User: The target is a Mut7-C RNAse domain-containing protein from Candidatus Cloacimonadota.

Target sequence: MEKNRVELTPKFTLTEDLGKLAKLLRMLGYDAAIYKSVNLFTIIRIAKKERRIFVTRSQKKVKSNQKFSRILIKSENHLEQLREMKDYIRLNEEHIFTRCIICNKLLFDISKNKIIDLIPEFIYQNHSNFKVCRKCGKIFWKGTHYQNMKAELIKMFFYK

Starting binder: MAESPAERFLRENGMTEDEFFEGLGMVVDLRLPPEERARRFRAYARRMARIDRVARRRRRRRRR

A model of the two together, with the target as the first chain:
Amino acid sequence: MEKNRVELTPKFTLTEDLGKLAKLLRMLGYDAAIYKSVNLFTIIRIAKKERRIFVTRSQKKVKSNQKFSRILIKSENHLEQLREMKDYIRLNEEHIFTRCIICNKLLFDISKNKIIDLIPEFIYQNHSNFKVCRKCGKIFWKGTHYQNMKAELIKMFFYK
Amino acid sequence: MAESPAERFLRENGMTEDEFFEGLGMVVDLRLPPEERARRFRAYARRMARIDRVARRRRRRRRR
């Protein structure tokens, strides 16, 4: 029986030009949707209905006469883009790698035994916690440098 | 404009953004043909070995 999980808030909708940022947000556990081939009016309606923060690089799309939460992303650098969102996101150990970076769906635990024949020895010998996306079938695990990289990300959020 | 801690870390260690995020975690499509999976795992192993060398150098500088 699966545990009840509290999904992270806030949720985001991003414009197509922010695909890498969306993947990074998903890596941190945030619901970060991109709707391809959908006009702006429809995207905004969906964002409002689902209580999502709208994230874009376009000044036009952030105009103040609209009544919902918006974030304007200025940097071309993906790490800096993530830092620009620091007031809306947190680095929480419980939520890192709980969402598929490709499909934006919640991940599920999968036992090492079910995939042991599909991964090389140096992976299964050094890792025990694997997750699967049930939509696309991809397998996820935290890297061997996870703690060091997490520490550097935390420093980024406290940099003044 | 001042360099962020993350940007300084990448520059000082010759690490790309992609390598940084691979250090946090890995994703693989196990439906790929076995030879393609093996190539991706070998490439991953090489990148992690490089990051390992970088991490050891940083630990030595911080252990004073």

Advisor: The structures and binding effects here are all computed rather than measured, and may be mistaken.

User: The first design makes E7R and R31E in the binder. E7 only grazes target N77, while R31 hydrogen-bonds to the backbone of target C136 and lies near the like charge of K138. What happens?

Advisor: The pair is predicted to be neutral, so the start remains the working design. R7 still just brushes N77, and E31 has no lasting contact. Losing the hydrogen bond may be offset by relief of the repulsion, or both may matter little.

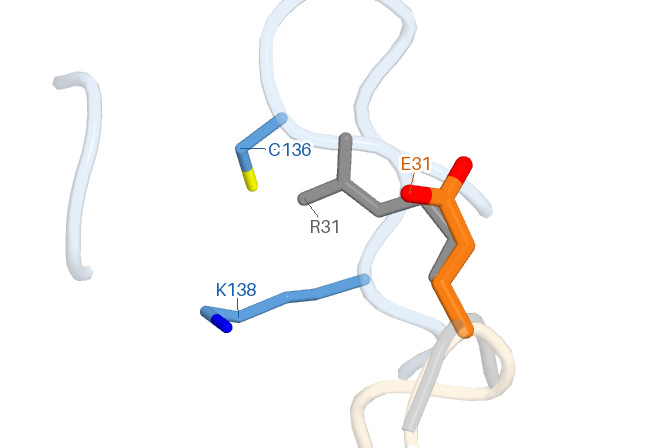
R31E near target C136 and K138, with the old side chain gray, the new one orange and target residues blue. These views use one predicted model apiece and draw its polar contacts as dashes; the discussion ignores those that don't recur across predictions.

User: What about L24V with L30I? Binder L24, in the second helix, nestles among target M27, Y146, M149 and K150. Loop residue L30 meets target I115, L118, I119 and I139.

Advisor: This scores below the working design. V24 reaches target F97 but loses K150, and I30 keeps only L118 and I139. The branched replacements probably fill these greasy sites less well, though either could be responsible.

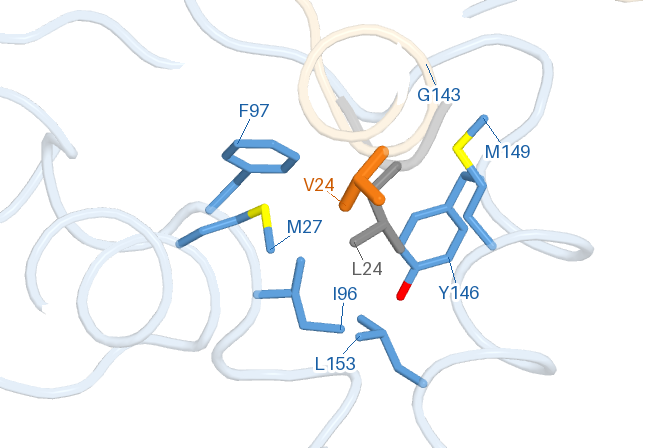
L24V among target M27, F97, Y146 and M149.

User: Next come G25S and R37V. G25, in the binder's strand, skims target F97, W141, K142 and G143. R37, in the third helix, hydrogen-bonds to the backbone of target L118.

Advisor: They are predicted to be harmless but bring no gain. S25 touches target M27, while V37 gives up the hydrogen bond and hardly reaches L118 and P120. That bond seems dispensable, unless the serine compensates.

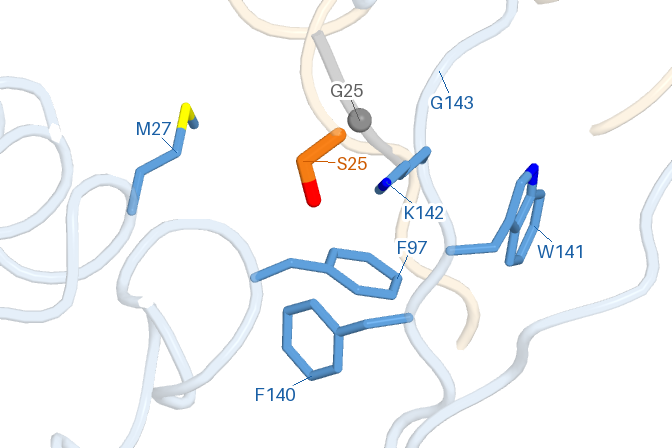
G25S beside target M27, F97 and W141.

User: And D18G with L24A? D18, in the second helix, forms a salt bridge with target K20, and L24 fills its site by target M27, Y146, M149 and K150.

Advisor: The design underperforms in silico. G18 loses the salt bridge. A24 keeps its backbone bond to target G143 and touches M27, F97 and M149, but no longer Y146 or K150. An underfilled pocket would fit the valine result, although glycine may also loosen the helix.

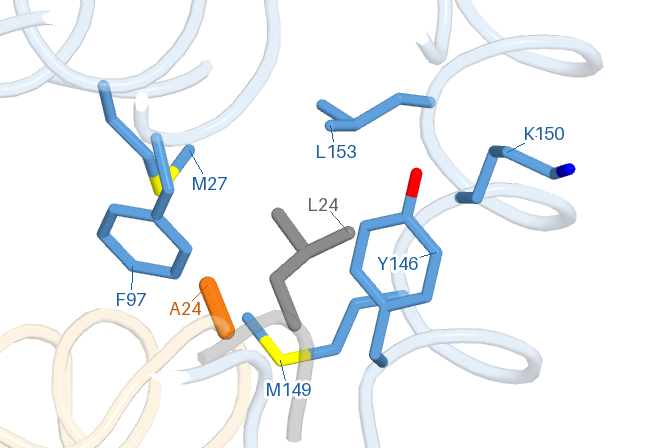
L24A with target M27, F97, Y146 and M149.

User: How do F20H and R59L fare? F20, in the second helix, rests against target L79, M149, E152 and L153. R59, near the binder's end, has no regular partner.

Advisor: They are predicted to be strongly deleterious. No reliable binding arrangement emerges, so there are no new contacts to read. A polar histidine in a largely hydrophobic site is the likelier cause, but it is not tested alone.

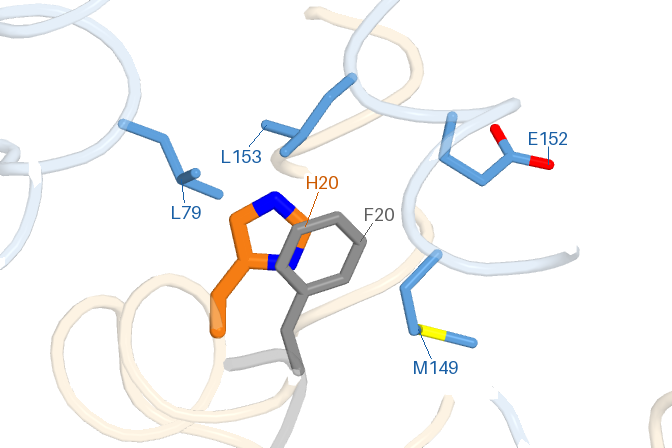
F20H laid onto the working design's pose, near target L79, M149, E152 and L153.

User: Now E3D and M26H. E3, in the opening loop, stays clear of the target. Strand residue M26 lies against target W141 and pairs with its backbone.

Advisor: This scores far below the working design, and the binder's placement becomes uncertain. Since E3D is a mild change away from the interface, I suspect that histidine replaces methionine poorly against the tryptophan, unsettling the paired strands.

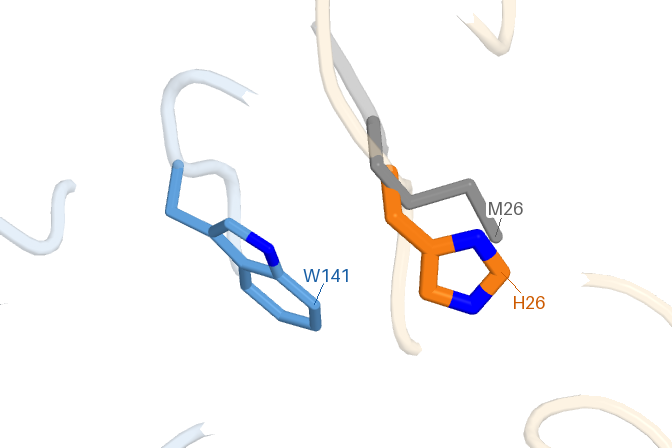
M26H next to target W141.

User: What about F21W and G23K in the second helix? F21 touches target L24, M27 and L79, and the backbone of G23 hydrogen-bonds to that of target Y146.

Advisor: The combination is predicted to be very harmful, leaving no trustworthy model of the complex. Tryptophan may be too bulky, or lysine may crowd a close backbone approach that glycine permits. The effects cannot be separated.

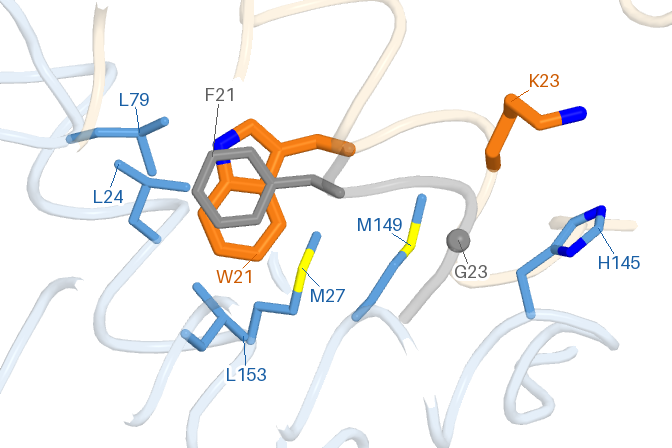
F21W and G23K near target L24, M27, L79 and H145.

User: Next are A6I and G25I. A6, in the first helix, meets target L79 and M156, and G25 has only faint contact with target F97 and W141 through G143.

Advisor: This outperforms in silico and becomes the working design. I6 keeps the same partners with a larger side chain, and I25 settles against target M27 and F97. Added hydrophobic burial plausibly outweighs the bonds that binder E17 loses to the target backbone. Serine at 25 may have been too small and polar to do this, though I6 could equally supply the gain.

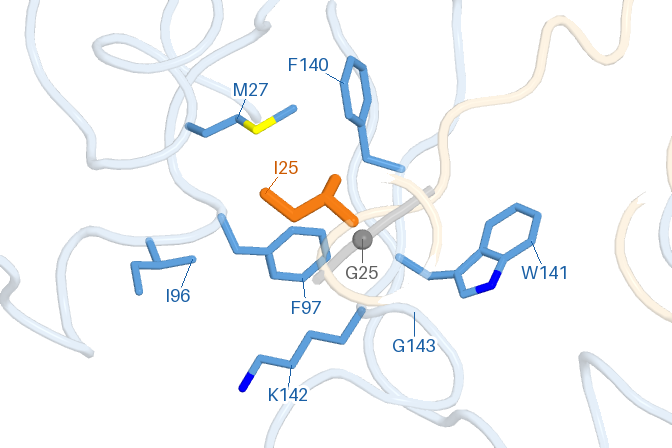
G25I beside target M27, I96 and F97.

User: What does S4W do alone? S4, just before the first helix, scarcely touches target E80.

Advisor: It scores level with the working design and is not kept. W4 lies against target R83 and M156, but these contacts bring no clear predicted benefit, perhaps because they are at the exposed rim.

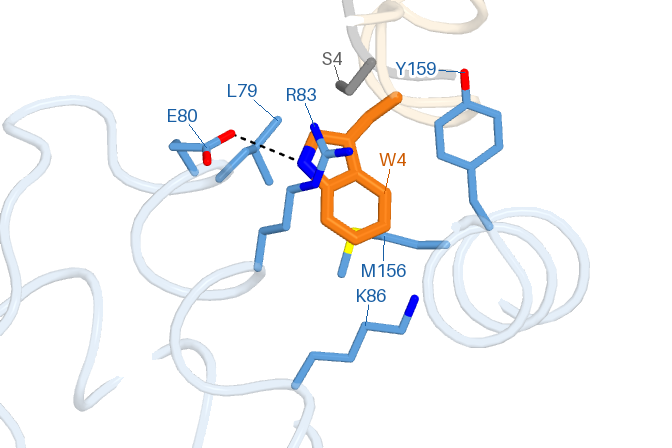
S4W near target E80, R83 and M156.

User: And F9N with F21L? F9, in the first helix, covers target M149 and E152, while F21 sits by target L24, M27 and L79.

Advisor: These mutations are predicted to be deleterious. N9 touches target M156 instead of the old partners, and L21 no longer reaches L79. Removing both rings probably thins the hydrophobic cover over the target's helices, with each mutation's share unknown.

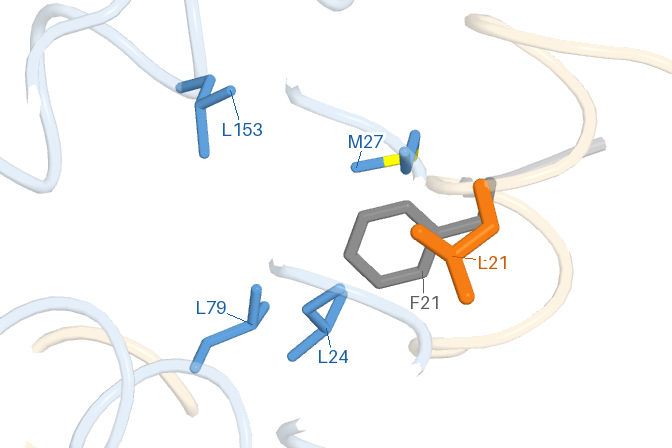
L21 from the F21L mutation among target L24, M27 and L79.

User: Now L24F and V27Y. Binder L24 currently contacts target Y146, M149, K150 and L153. V27, on the strand, meets target I101, K138 and F140.

Advisor: The pair is predicted to be beneficial and joins the working design. F24 retains those partners and adds target M27, L28 and I96, while Y27 extends to I102. A roomy pocket at 24 would also explain the results with smaller residues, but the tyrosine may contribute too.

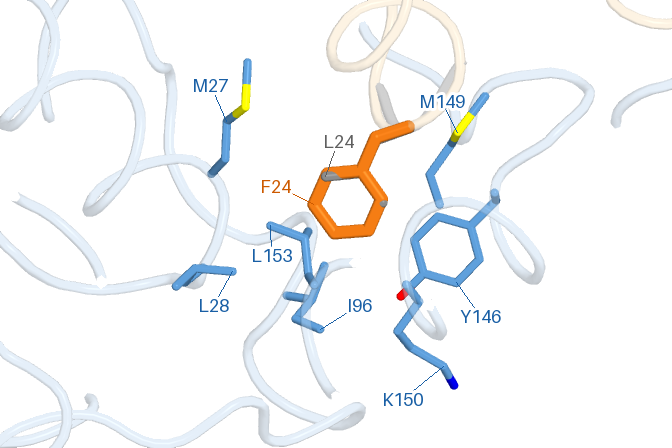
L24F surrounded by target M27, L28, I96, Y146, M149 and L153.

User: What about the loop mutations M15I and D29E? M15 touches target M149, and D29 lies against target K138 in a salt bridge.

Advisor: This underperforms the working design in silico. I15 falls out of contact, and binder F9 also loses M149. E29 preserves the salt bridge but not the close packing. Uncovering M149 is a plausible cause, as is the looser fit at K138.

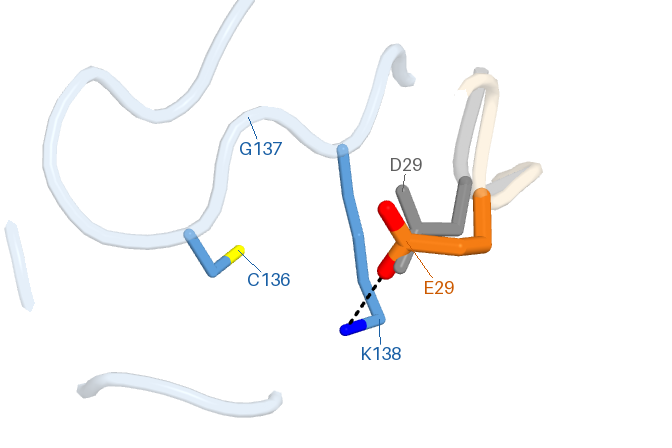
D29E near target C136, G137 and K138.

User: Next are F24A and V28A. F24 occupies the pocket that includes target M27, I96, Y146 and L153. Strand residue V28 pairs with the backbone of target I139 and touches W141.

Advisor: The result scores below the working design. A24 keeps its backbone bond to target G143 but otherwise meets only H145 and M149, whereas A28 retains valine's contacts. That points to the emptied pocket as the likely cost.

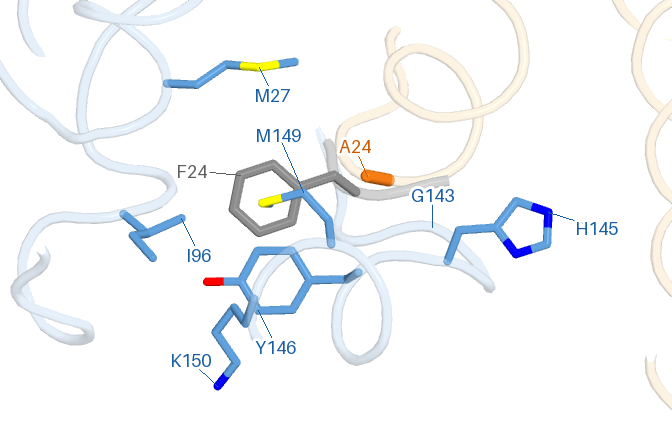
F24A among target M27, I96, H145, Y146 and M149.

User: How does F41L fare? F41, in the third helix, sits against target I119, P120, I123 and W141.

Advisor: It is predicted to be helpful and is carried forward. L41 trades I119 for target F122 and keeps the rest. Binder Y44 leaves F122 and gains a hydrogen bond to W141, and R37 regains its bond to the L118 backbone. The smaller side chain may let the helix seat better, and here the credit belongs to a single mutation.

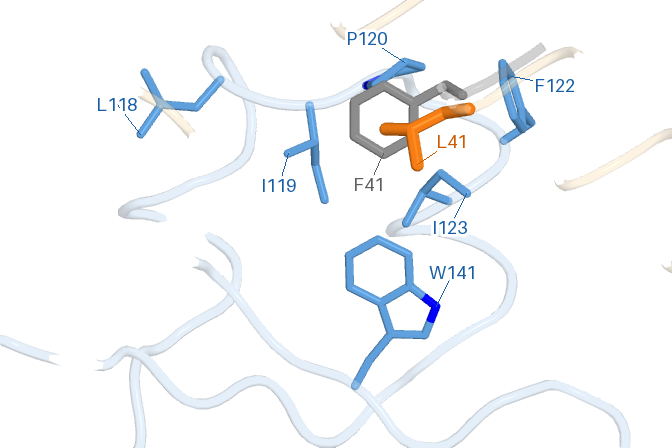
F41L with target I119, P120, F122, I123 and W141.

User: And F24Y with R31A? F24 lies among target M27, I96, Y146, M149, K150 and L153, and R31 bonds to the backbone of target C136.

Advisor: These are predicted to be neutral and are not adopted. Y24 loses I96 but hydrogen-bonds to the M27 backbone, which may offset burying its hydroxyl. A31 makes no persistent contact, again suggesting that the arginine is dispensable.

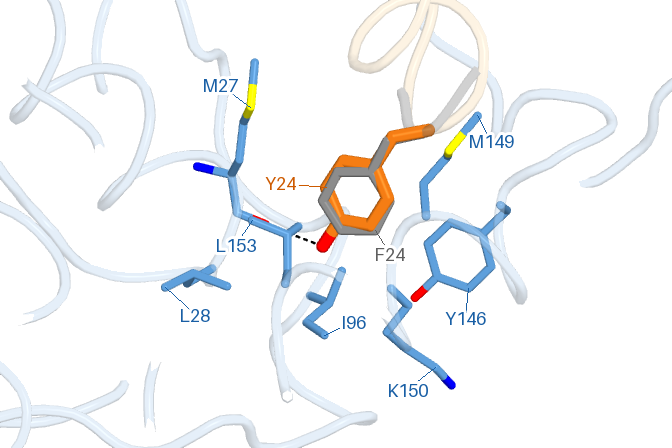
F24Y among target M27, I96, Y146 and M149.

User: What about F21Y with V28A? F21 contacts target L24, M27 and L79, and V28 meets target W141 while pairing with I139.

Advisor: The design scores about the same, so the working design stands. Both new residues keep the old contacts. Position 21 seems to accept a similarly sized ring, and the tolerance of A28 supports blaming F24A for the earlier drop.

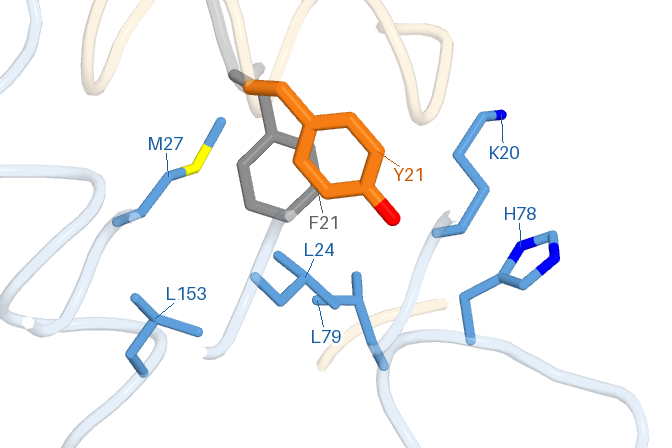
F21Y near target L24, M27 and L79.

User: Now P5Y and V28D. P5 starts the first helix against target K155, M156 and Y159, and V28 lies on the paired strand beside target W141.

Advisor: They are predicted to be severely harmful, and no dependable complex forms in the model. Aspartate is a poor strand former and, unlike alanine, puts a charge beside W141. Replacing the proline could also matter.

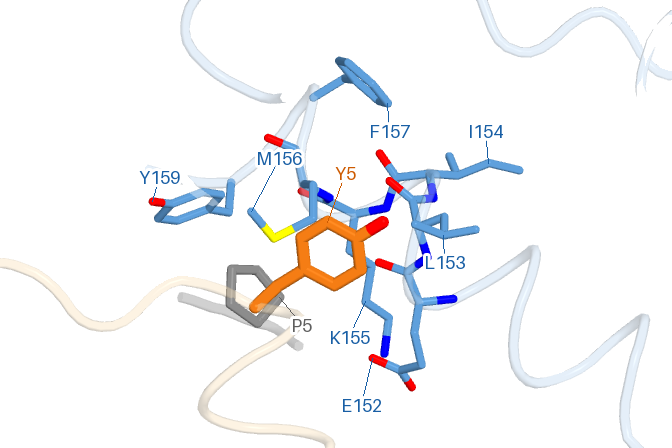
P5Y laid onto the working design's pose, near target K155, M156 and Y159.

User: Which design is best overall, and what does this target want?

Advisor: The best carries A6I, L24F, G25I, V27Y and F41L. It scores far above the start, with a confidently predicted interface.

Final binder: MAESPIERFLRENGMTEDEFFEGFIMYVDLRLPPEERARRLRAYARRMARIDRVARRRRRRRRR

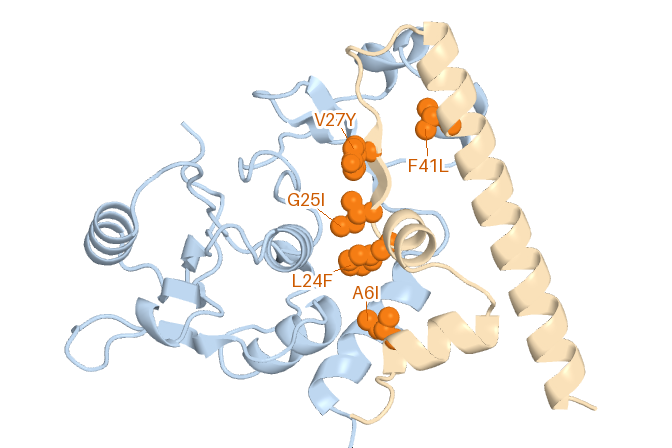
The final complex, with the target pale blue, the binder pale orange and the side chains that differ from the start as orange spheres.

The predictions favor broad hydrophobic coverage around a paired strand. Binder position 24 suits a large aromatic, phenylalanine or tyrosine, in the pocket by target M27, Y146, M149 and L153. Nearby, the favored design has isoleucine at 6 and 25, phenylalanine at 9, 20 and 21, and methionine at 15, with tyrosine tolerated at 21.

Binder M26 and V28 pair with the backbone of target W141 and I139, while Y27 covers I101 and F140, D29 bridges to K138, and L30 meets L118. At 41, leucine is favored over phenylalanine against target P120, F122, I123 and W141. Positions 4, 7, 31 and 37 appear permissive.

The predictions argue against small residues at 24, polar or charged ones at 9, 20, 26 and 28, and much added bulk at 21 or 23. Those warnings come from paired mutations, so they are less certain than the preference at 41.